# Reading a minibinder's interface with a formyl transferase domain

The starting design was a helical minibinder of 72 residues, modelled with its third and fourth helices against the strands and loops of its target, a formyl transferase N-terminal domain-containing protein. Nothing here was measured: every structure and effect came from a prediction model.

Target sequence: MKVFISGQKYFAREVLRLCLHMDIEVVGVCCPFGDKYLGELAALNSIPIINAGTLNEMNMPMCDLGITAHSFDYIGKKVRYIPKLGWIGYHPSLLPRHRGRSSIEWAIRMNDPITGGSIYWLNAGIDRGDIMIQDWCFIPPDYRLKPRKGAKRLWDEELLPMGLKLFKMAFKLLLNGEIIRHPQDNRFSTFEPNLNIKDIYRPDLLMIEQHASPST

Starting design: MESILEFARRLRRRLNRNPREMMREFLEKMEEQGITSWQEIFPALQLFAEGADQEAQEVMRERIREFLRRQR

The two are predicted to dock like this:
């Protein structure tokens, strides 16, 4: 199986390391030039590097699977269809809940007792593609006192290790020819604003029941 | 037939809330019904995970992990 990785920093490096340990051929990476993690490991293994912001249909190699891990680039339609299977990414939420940025901090701010991580197939939408595999964890109640620090701690201790475990499971499934695509049920979807928008508290985003009533 | 989410809401409305008993009832109901919707389980689980003690959390982790494993 030939893969391409668009990503940056520590998490993306560990995804590349996982691919190398599993004897998965990495045909190229897209990351910011000078990236001390993904970019450095790619260079040490003589893997071609495409600079972040420059990935397109003309410079991306043919492969079986695209992978996003903290990707700087949006994977547009022309690039999205180059890998034979498509693209998978990791979103640190229980998709379709908490689509969009800062999902870990939003789960804490909204008093969610649980969160998790999702391996999903990219489409044109933000975190809307079919779910491949998920896992979950508890959110300690005291994380609400300092949600940004709680989000960092939850990422480091639970959601980053979970993401690597889920990618390993996804790669095993794909190597065995098992292609899992569960459409997201939009009845349970939420999409929170960027945290840069001050004074926004959206209690309607806490009402799963408003958007998730089962049909009868 | 009551969905797992409707069942979760009904349990949460009880006046005498024992989180460990409610968690056991939820997990038993989940096993009894099987899956009506994969993505319904996590919203229902959020309704009960609040206030779960360490023992209930460990039971919940084990049972949900096994359930997810069976779904593959």
């Amino acid at each position: 199986m030939k893969v391409f990785i668009s990503g940056q920093k520590y998490f993306a490096r560990e995804v590349l390391r996982l691919c190398l340990h599993m004897d998965i051929e990495v045909v190229g990476v897209c990351c910011p030039f000078g990236d001390k993690y993904l970019g450095e490991l790619a260079a040490l293994n003589s893997i071609p590097i495409i600079n972040a912001g420059t990935l397109n249909e003309m410079n991306m190699p043919m492969c079986d699977l695209g992978i996003t891990a903290h990707s700087f680039d949006y994977i547009g339609k022309k690039v999205r269809y180059i890998p034979k299977l498509g693209w998978i990414g990791y979103h640190p939420s229980l998709l379709p809940r908490h689509r969009g940025r800062s999902s870990i901090e939003w789960a804490i701010r909204m008093n969610d007792p649980i969160t998790g991580g999702s391996i999903y197939w990219l489409n044109a939408g933000i975190d809307r593609g079919d779910i491949m595999i998920q896992d979950w964890c508890f959110i300690p109640p005291d994380y609400r006192l300092k949600p940004r620090k709680g989000a960092k701690r939850l990422w480091d201790e639970e959601l980053l290790p979970m993401g690597l475990k889920l990618f390993k499971m996804a790669f095993k499934l794909l190597l065995n020819g098992e292609i899992i695509r569960h459409p997201q049920d939009n009845r349970f979807s939420t999409f929170e604003p960027n945290l840069n928008i001050k004074d926004i508290y959206r209690p309607d985003l806490l009402m799963i029941e408003q958007h998730a009533s089962p049909s009868t | 037939m009551e969905s797992i989410l409707e069942f979760a809401r009904r349990l949460r409305r009880r006046l005498n809330r024992n989180p460990r008993e409610m968690m056991r009832e939820f997990l038993e109901k989940m096993e009894e019904q099987g899956i009506t919707s994969w993505q319904e389980i996590f919203p229902a689980l959020q309704l009960f995970a609040e206030g779960a003690d360490q023992e209930a959390q460990e039971v919940m982790r084990e049972r949900i992990r096994e359930f997810l494993r069976r779904q593959r």

On binder helix 3, Q39 reached into the target's loops, while F42, L45 and A49 covered a hydrophobic patch including target I114, W136 and F138. Helix 4 leaned on the same aromatic rings, and R9 on helix 1 formed a salt bridge with target E209. Each mutant was compared with the template, meaning the best design up to that point.

## 1. F42T and A49K

Together, F42T and A49K were predicted to impair binding. In the template, F42 lay against target L94 and W136, and A49 against target P113 and F138. The mutant could not be placed reliably. Losing an aromatic ring or pushing a long, charged lysine into a nonpolar spot could each be responsible.

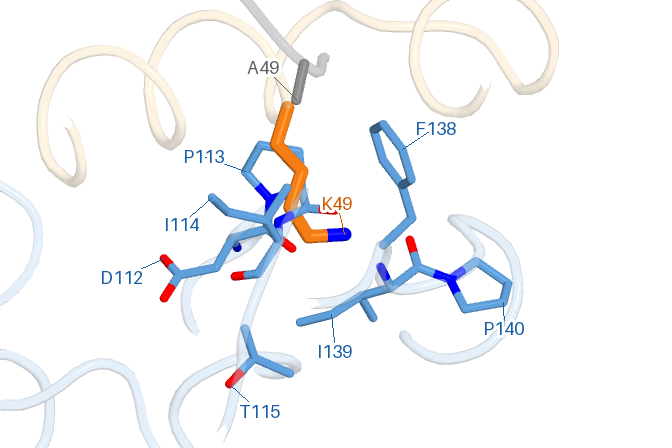
A49K overlaid on the template's pose near target P113, I114 and F138, with the old side chain gray, the new one orange and target residues blue. Throughout, dashed lines are the polar contacts of just the one model drawn; only those that persist from model to model count as bonds in the text.

## 2. Q46L

Q46L left predicted binding essentially unchanged and was not kept. The glutamine had touched target P113 and I114 and hydrogen-bonded to the I114 backbone. Leucine lost that bond but extended its packing to target R97 and D112. Elsewhere, binder W38 gained contact with target W136, binder M60 and R61 lost it, and binder E40 left target F188. Gains and losses may have cancelled.

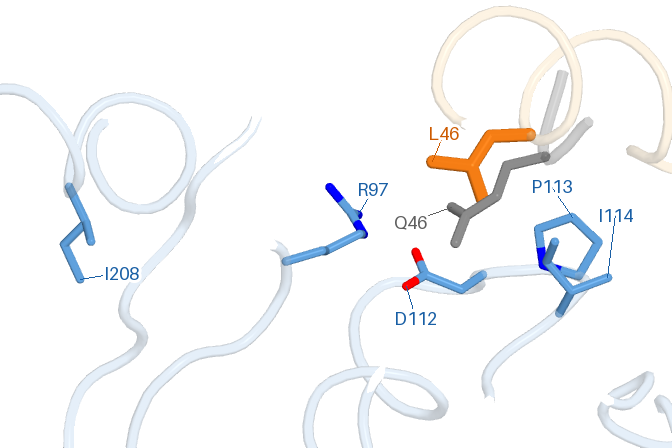
Q46L beside target R97, D112, P113 and I114.

## 3. Q39Y

The model predicted that Q39Y would impair binding. Binder Q39 had nestled against target P96, Q184 and D185, hydrogen-bonding to the backbone of P183 and D185. No dependable pose emerged with tyrosine, whose bulky ring probably could not reproduce the amide's fit.

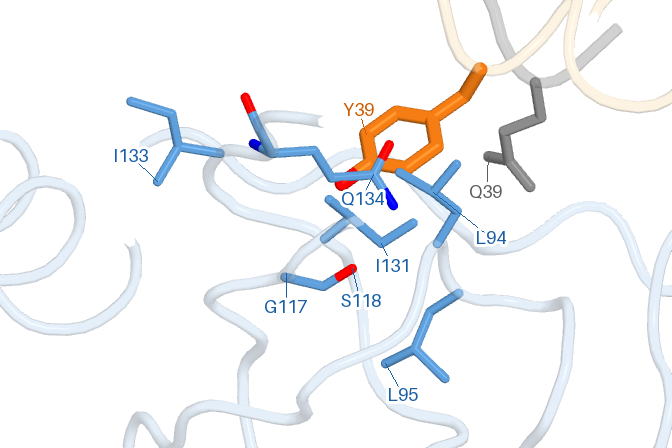
Q39Y overlaid on the template's pose, with target L94, L95, I131 and Q134.

## 4. Q39H

Q39H was also expected to impair binding, and its placement was uncertain. Histidine can donate and accept hydrogen bonds, but it is shorter and stiffer than glutamine. Polarity alone was apparently insufficient to satisfy the target backbone at P183 and D185.

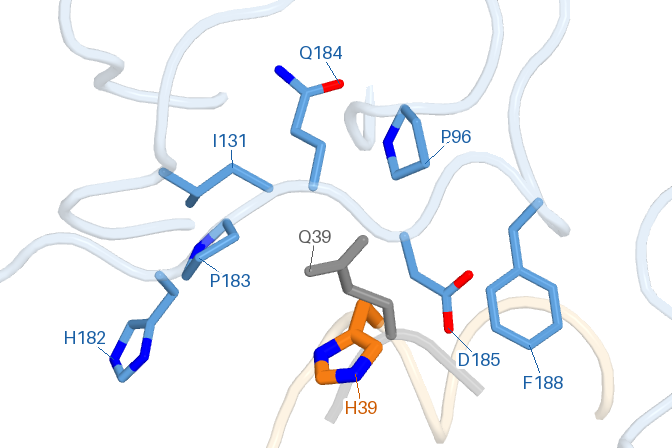
Q39H superimposed on the template's pose near target P96, P183, Q184 and D185.

## 5. Q39L and L68M

Pairing Q39L with L68M was predicted to impair binding, with no trustworthy pose. Leucine's side chain cannot form glutamine's hydrogen bonds, while binder L68 on helix 4 had only grazed target Q134, D135 and W136. The preceding mutants made Q39L the likelier cause, although neither mutation was tested alone.

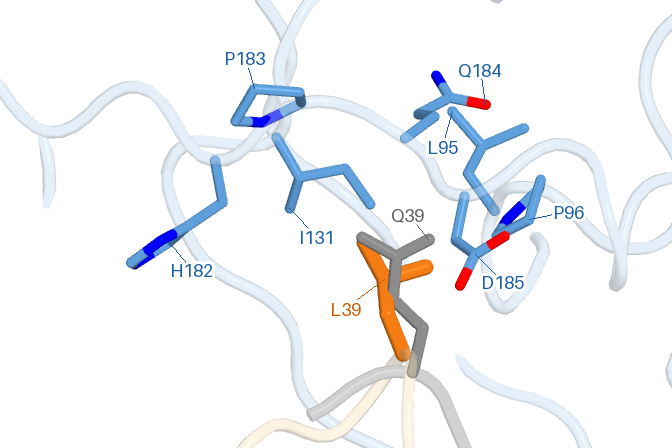
Q39L laid onto the template's pose beside target P96, P183 and D185.

## 6. L45H and I64L

For L45H with I64L, the prediction was impaired binding. Binder L45 had rested on target I114 and W136, and binder I64 on W136. The mutant found no convincing position. Burying a polar histidine in this greasy patch may have been costly, though leucine's different branching could also have mattered.

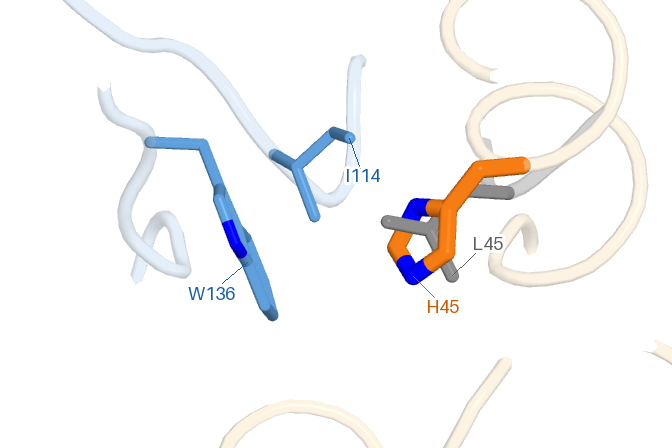
L45H overlaid on the template's pose next to target I114 and W136.

## 7. L47P

L47P impaired computed binding. The leucine had only brushed target E209, so lost contact seemed an unlikely explanation. Proline lacks the backbone hydrogen that a helix relies on, and it may have distorted helix 3, though there was no reliable pose to confirm this.

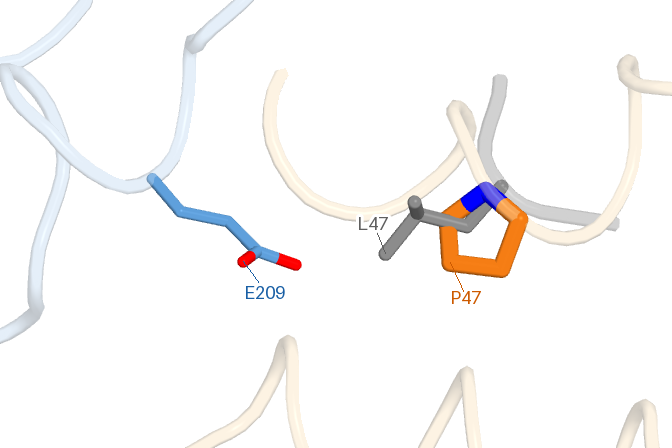
L47P placed on the template's pose near target E209.

## 8. R61H and R72P

The combination of R61H and R72P was predicted to impair binding. Binder R61 had lain across target W136 and F138, while the binder's terminal R72 touched target I133 and M169. Both replacements sacrificed arginine's reach, but the modelled complex was too uncertain to show which mattered.

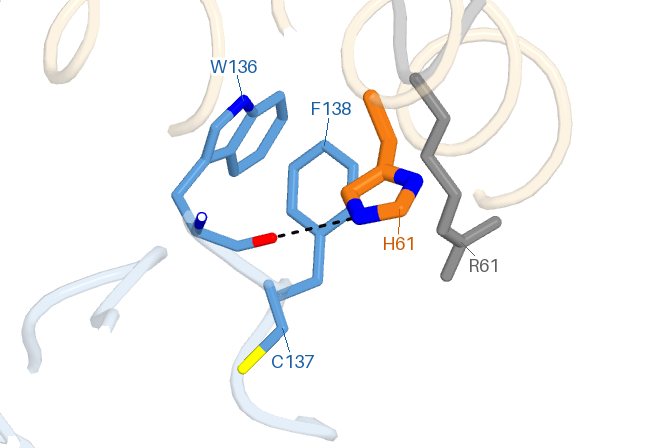
R61H with target W136, C137 and F138.

## 9. P43A

P43A was predicted to improve binding greatly, and this mutant became the template. Proline had contacted target F188 and I208, whereas alanine retained only F188. Binder Q39 gained target I131, while binder Q46 lost target P113 and binder M60 lost target W136.

These contacts hardly explained so large a gain. A plausible reason lay in the backbone: alanine favors helices, and replacing proline may have steadied helix 3, which carried much of the interface.

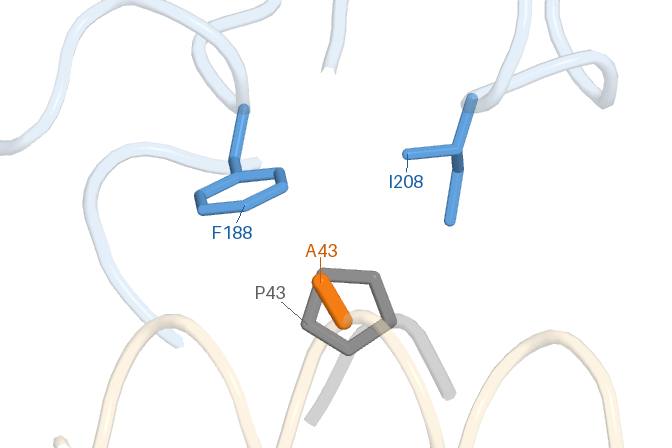
P43A beside target F188 and I208.

## 10. M60I

On the new template, M60I was expected to impair binding severely. The methionine on helix 4 had touched target F138, and the mutant could not be positioned with confidence. Isoleucine is similarly hydrophobic but branched and less flexible; the contacts did not reveal why it fared so poorly here.

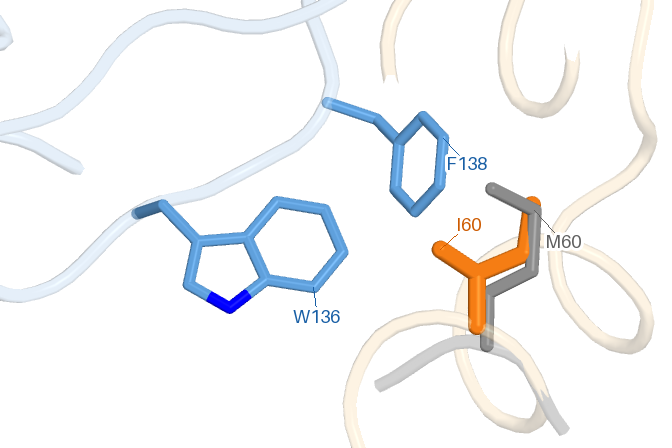
M60I overlaid on the template's pose by target W136 and F138.

## 11. F42W

Predicted binding was sharply impaired by F42W. Binder F42 had fitted among target L94, Q134 and W136. Tryptophan preserved the aromatic character but yielded no credible pose, suggesting that its larger ring system did not suit the space.

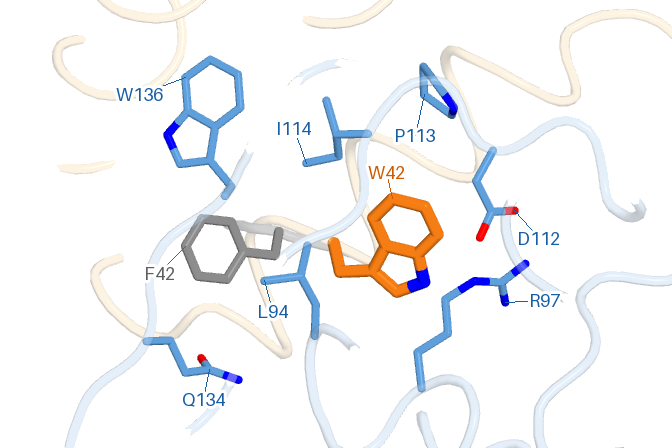
F42W among target L94, I114, Q134 and W136.

## 12. F42I

F42I, too, was predicted to impair binding badly, leaving the pose unresolved. Isoleucine offered no flat ring to target L94, Q134 and W136. With both larger and smaller replacements faring poorly, this site appeared to need phenylalanine's shape as well as its hydrophobicity.

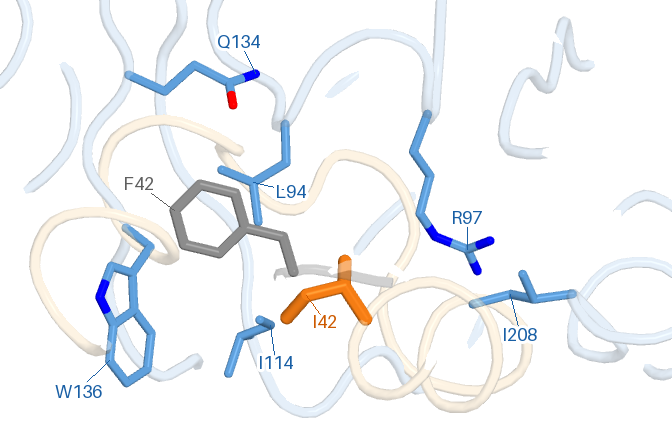
F42I laid onto the template's pose among target L94, Q134 and W136.

## 13. L5F and W38Q

L5F and W38Q together were predicted to improve binding, and both joined P43A in the template. On helix 1, L5 had only skimmed target E209, whereas F5 settled against target F188. Binder W38 had contacted target I133 and Q134, while Q38 scarcely reached Q134. The new aromatic contact may have helped, as might a polar residue replacing a bulky hydrophobic one, but their contributions could not be separated.

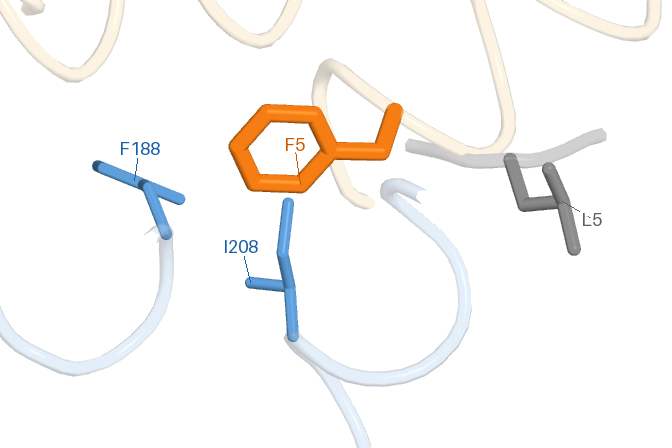
L5F near target F188 and I208, with the old binder laid onto the new pose.

## 14. M60I

This time, M60I was predicted to improve binding, and it was carried forward. Methionine had touched target F138, while isoleucine engaged both W136 and F138, plausibly covering the aromatic patch better. Mutant 10 had the same mutation without L5F and W38Q, so the effect depended on the surrounding sequence. Perhaps that pair settled the binder into a position that accommodated isoleucine.

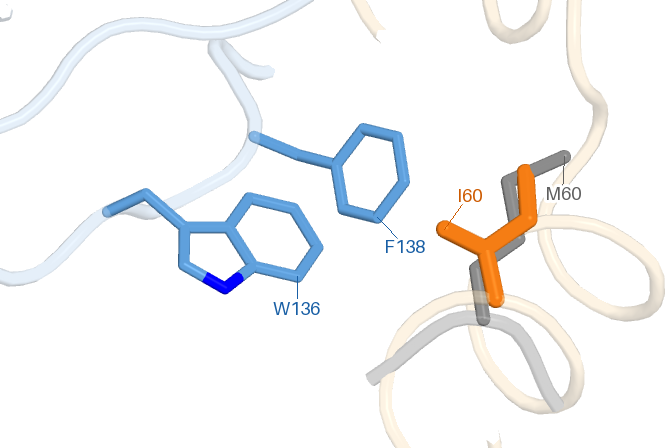
M60I against target W136 and F138.

## 15. E40R

E40R was predicted to impair binding substantially. Binder E40 had formed a salt bridge with target R187 and rested on target F188. Arginine kept the F188 contact and paired with target D185, but brought its positive charge close to R187. The pose shifted, with binder Q46 gaining target P113 and binder Q39 losing target I131. Repulsion probably outweighed the new salt bridge.

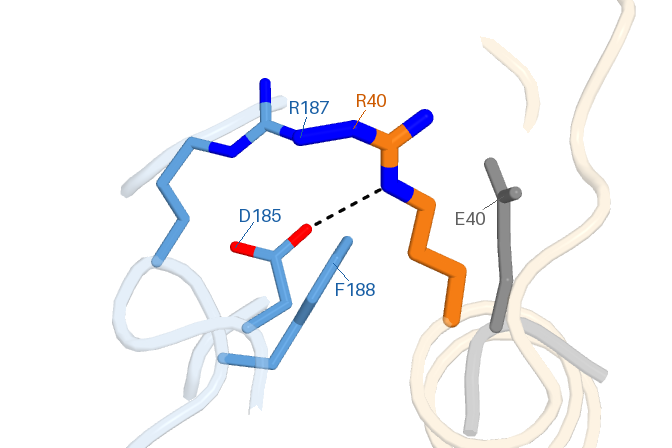
E40R beside target D185, R187 and F188.

## What this target wants from a binder

The best design was mutant 14, carrying L5F, W38Q, P43A and M60I. It was predicted to bind far better than the start, with a confidently modelled interface.

Final design: MESIFEFARRLRRRLNRNPREMMREFLEKMEEQGITSQQEIFAALQLFAEGADQEAQEVIRERIREFLRRQR

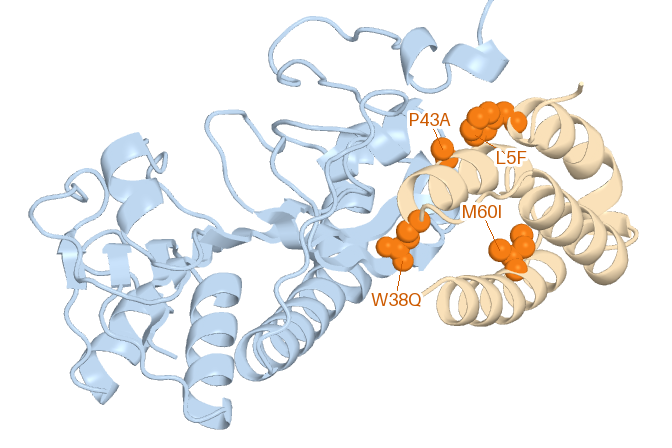
The final complex, with the target pale blue, the binder pale orange and side chains that differ from the start as orange spheres.

The predictions favored a regular helix 3, with alanine at binder position 43. Along it, they preferred Q39 for hydrogen bonds to the target backbone at P183 and D185, acidic E40 opposite target R187, and F42 against target L94, Q134 and W136. Binder position 46 accepted either glutamine or leucine.

The target's patch of I114, W136 and F138 was best served by nonpolar binder residues L45, A49, I60 and I64. Of these, only position 60 was changed alone, and isoleucine was favored there only alongside binder F5 and Q38, a pairing that put an aromatic ring on target F188.

The predictions argued against proline at binder positions 43 and 47, positive charge at 40, and every replacement tried for Q39 or F42. More tentatively, they discouraged polar or charged side chains at 45 and 49, facing the hydrophobic patch.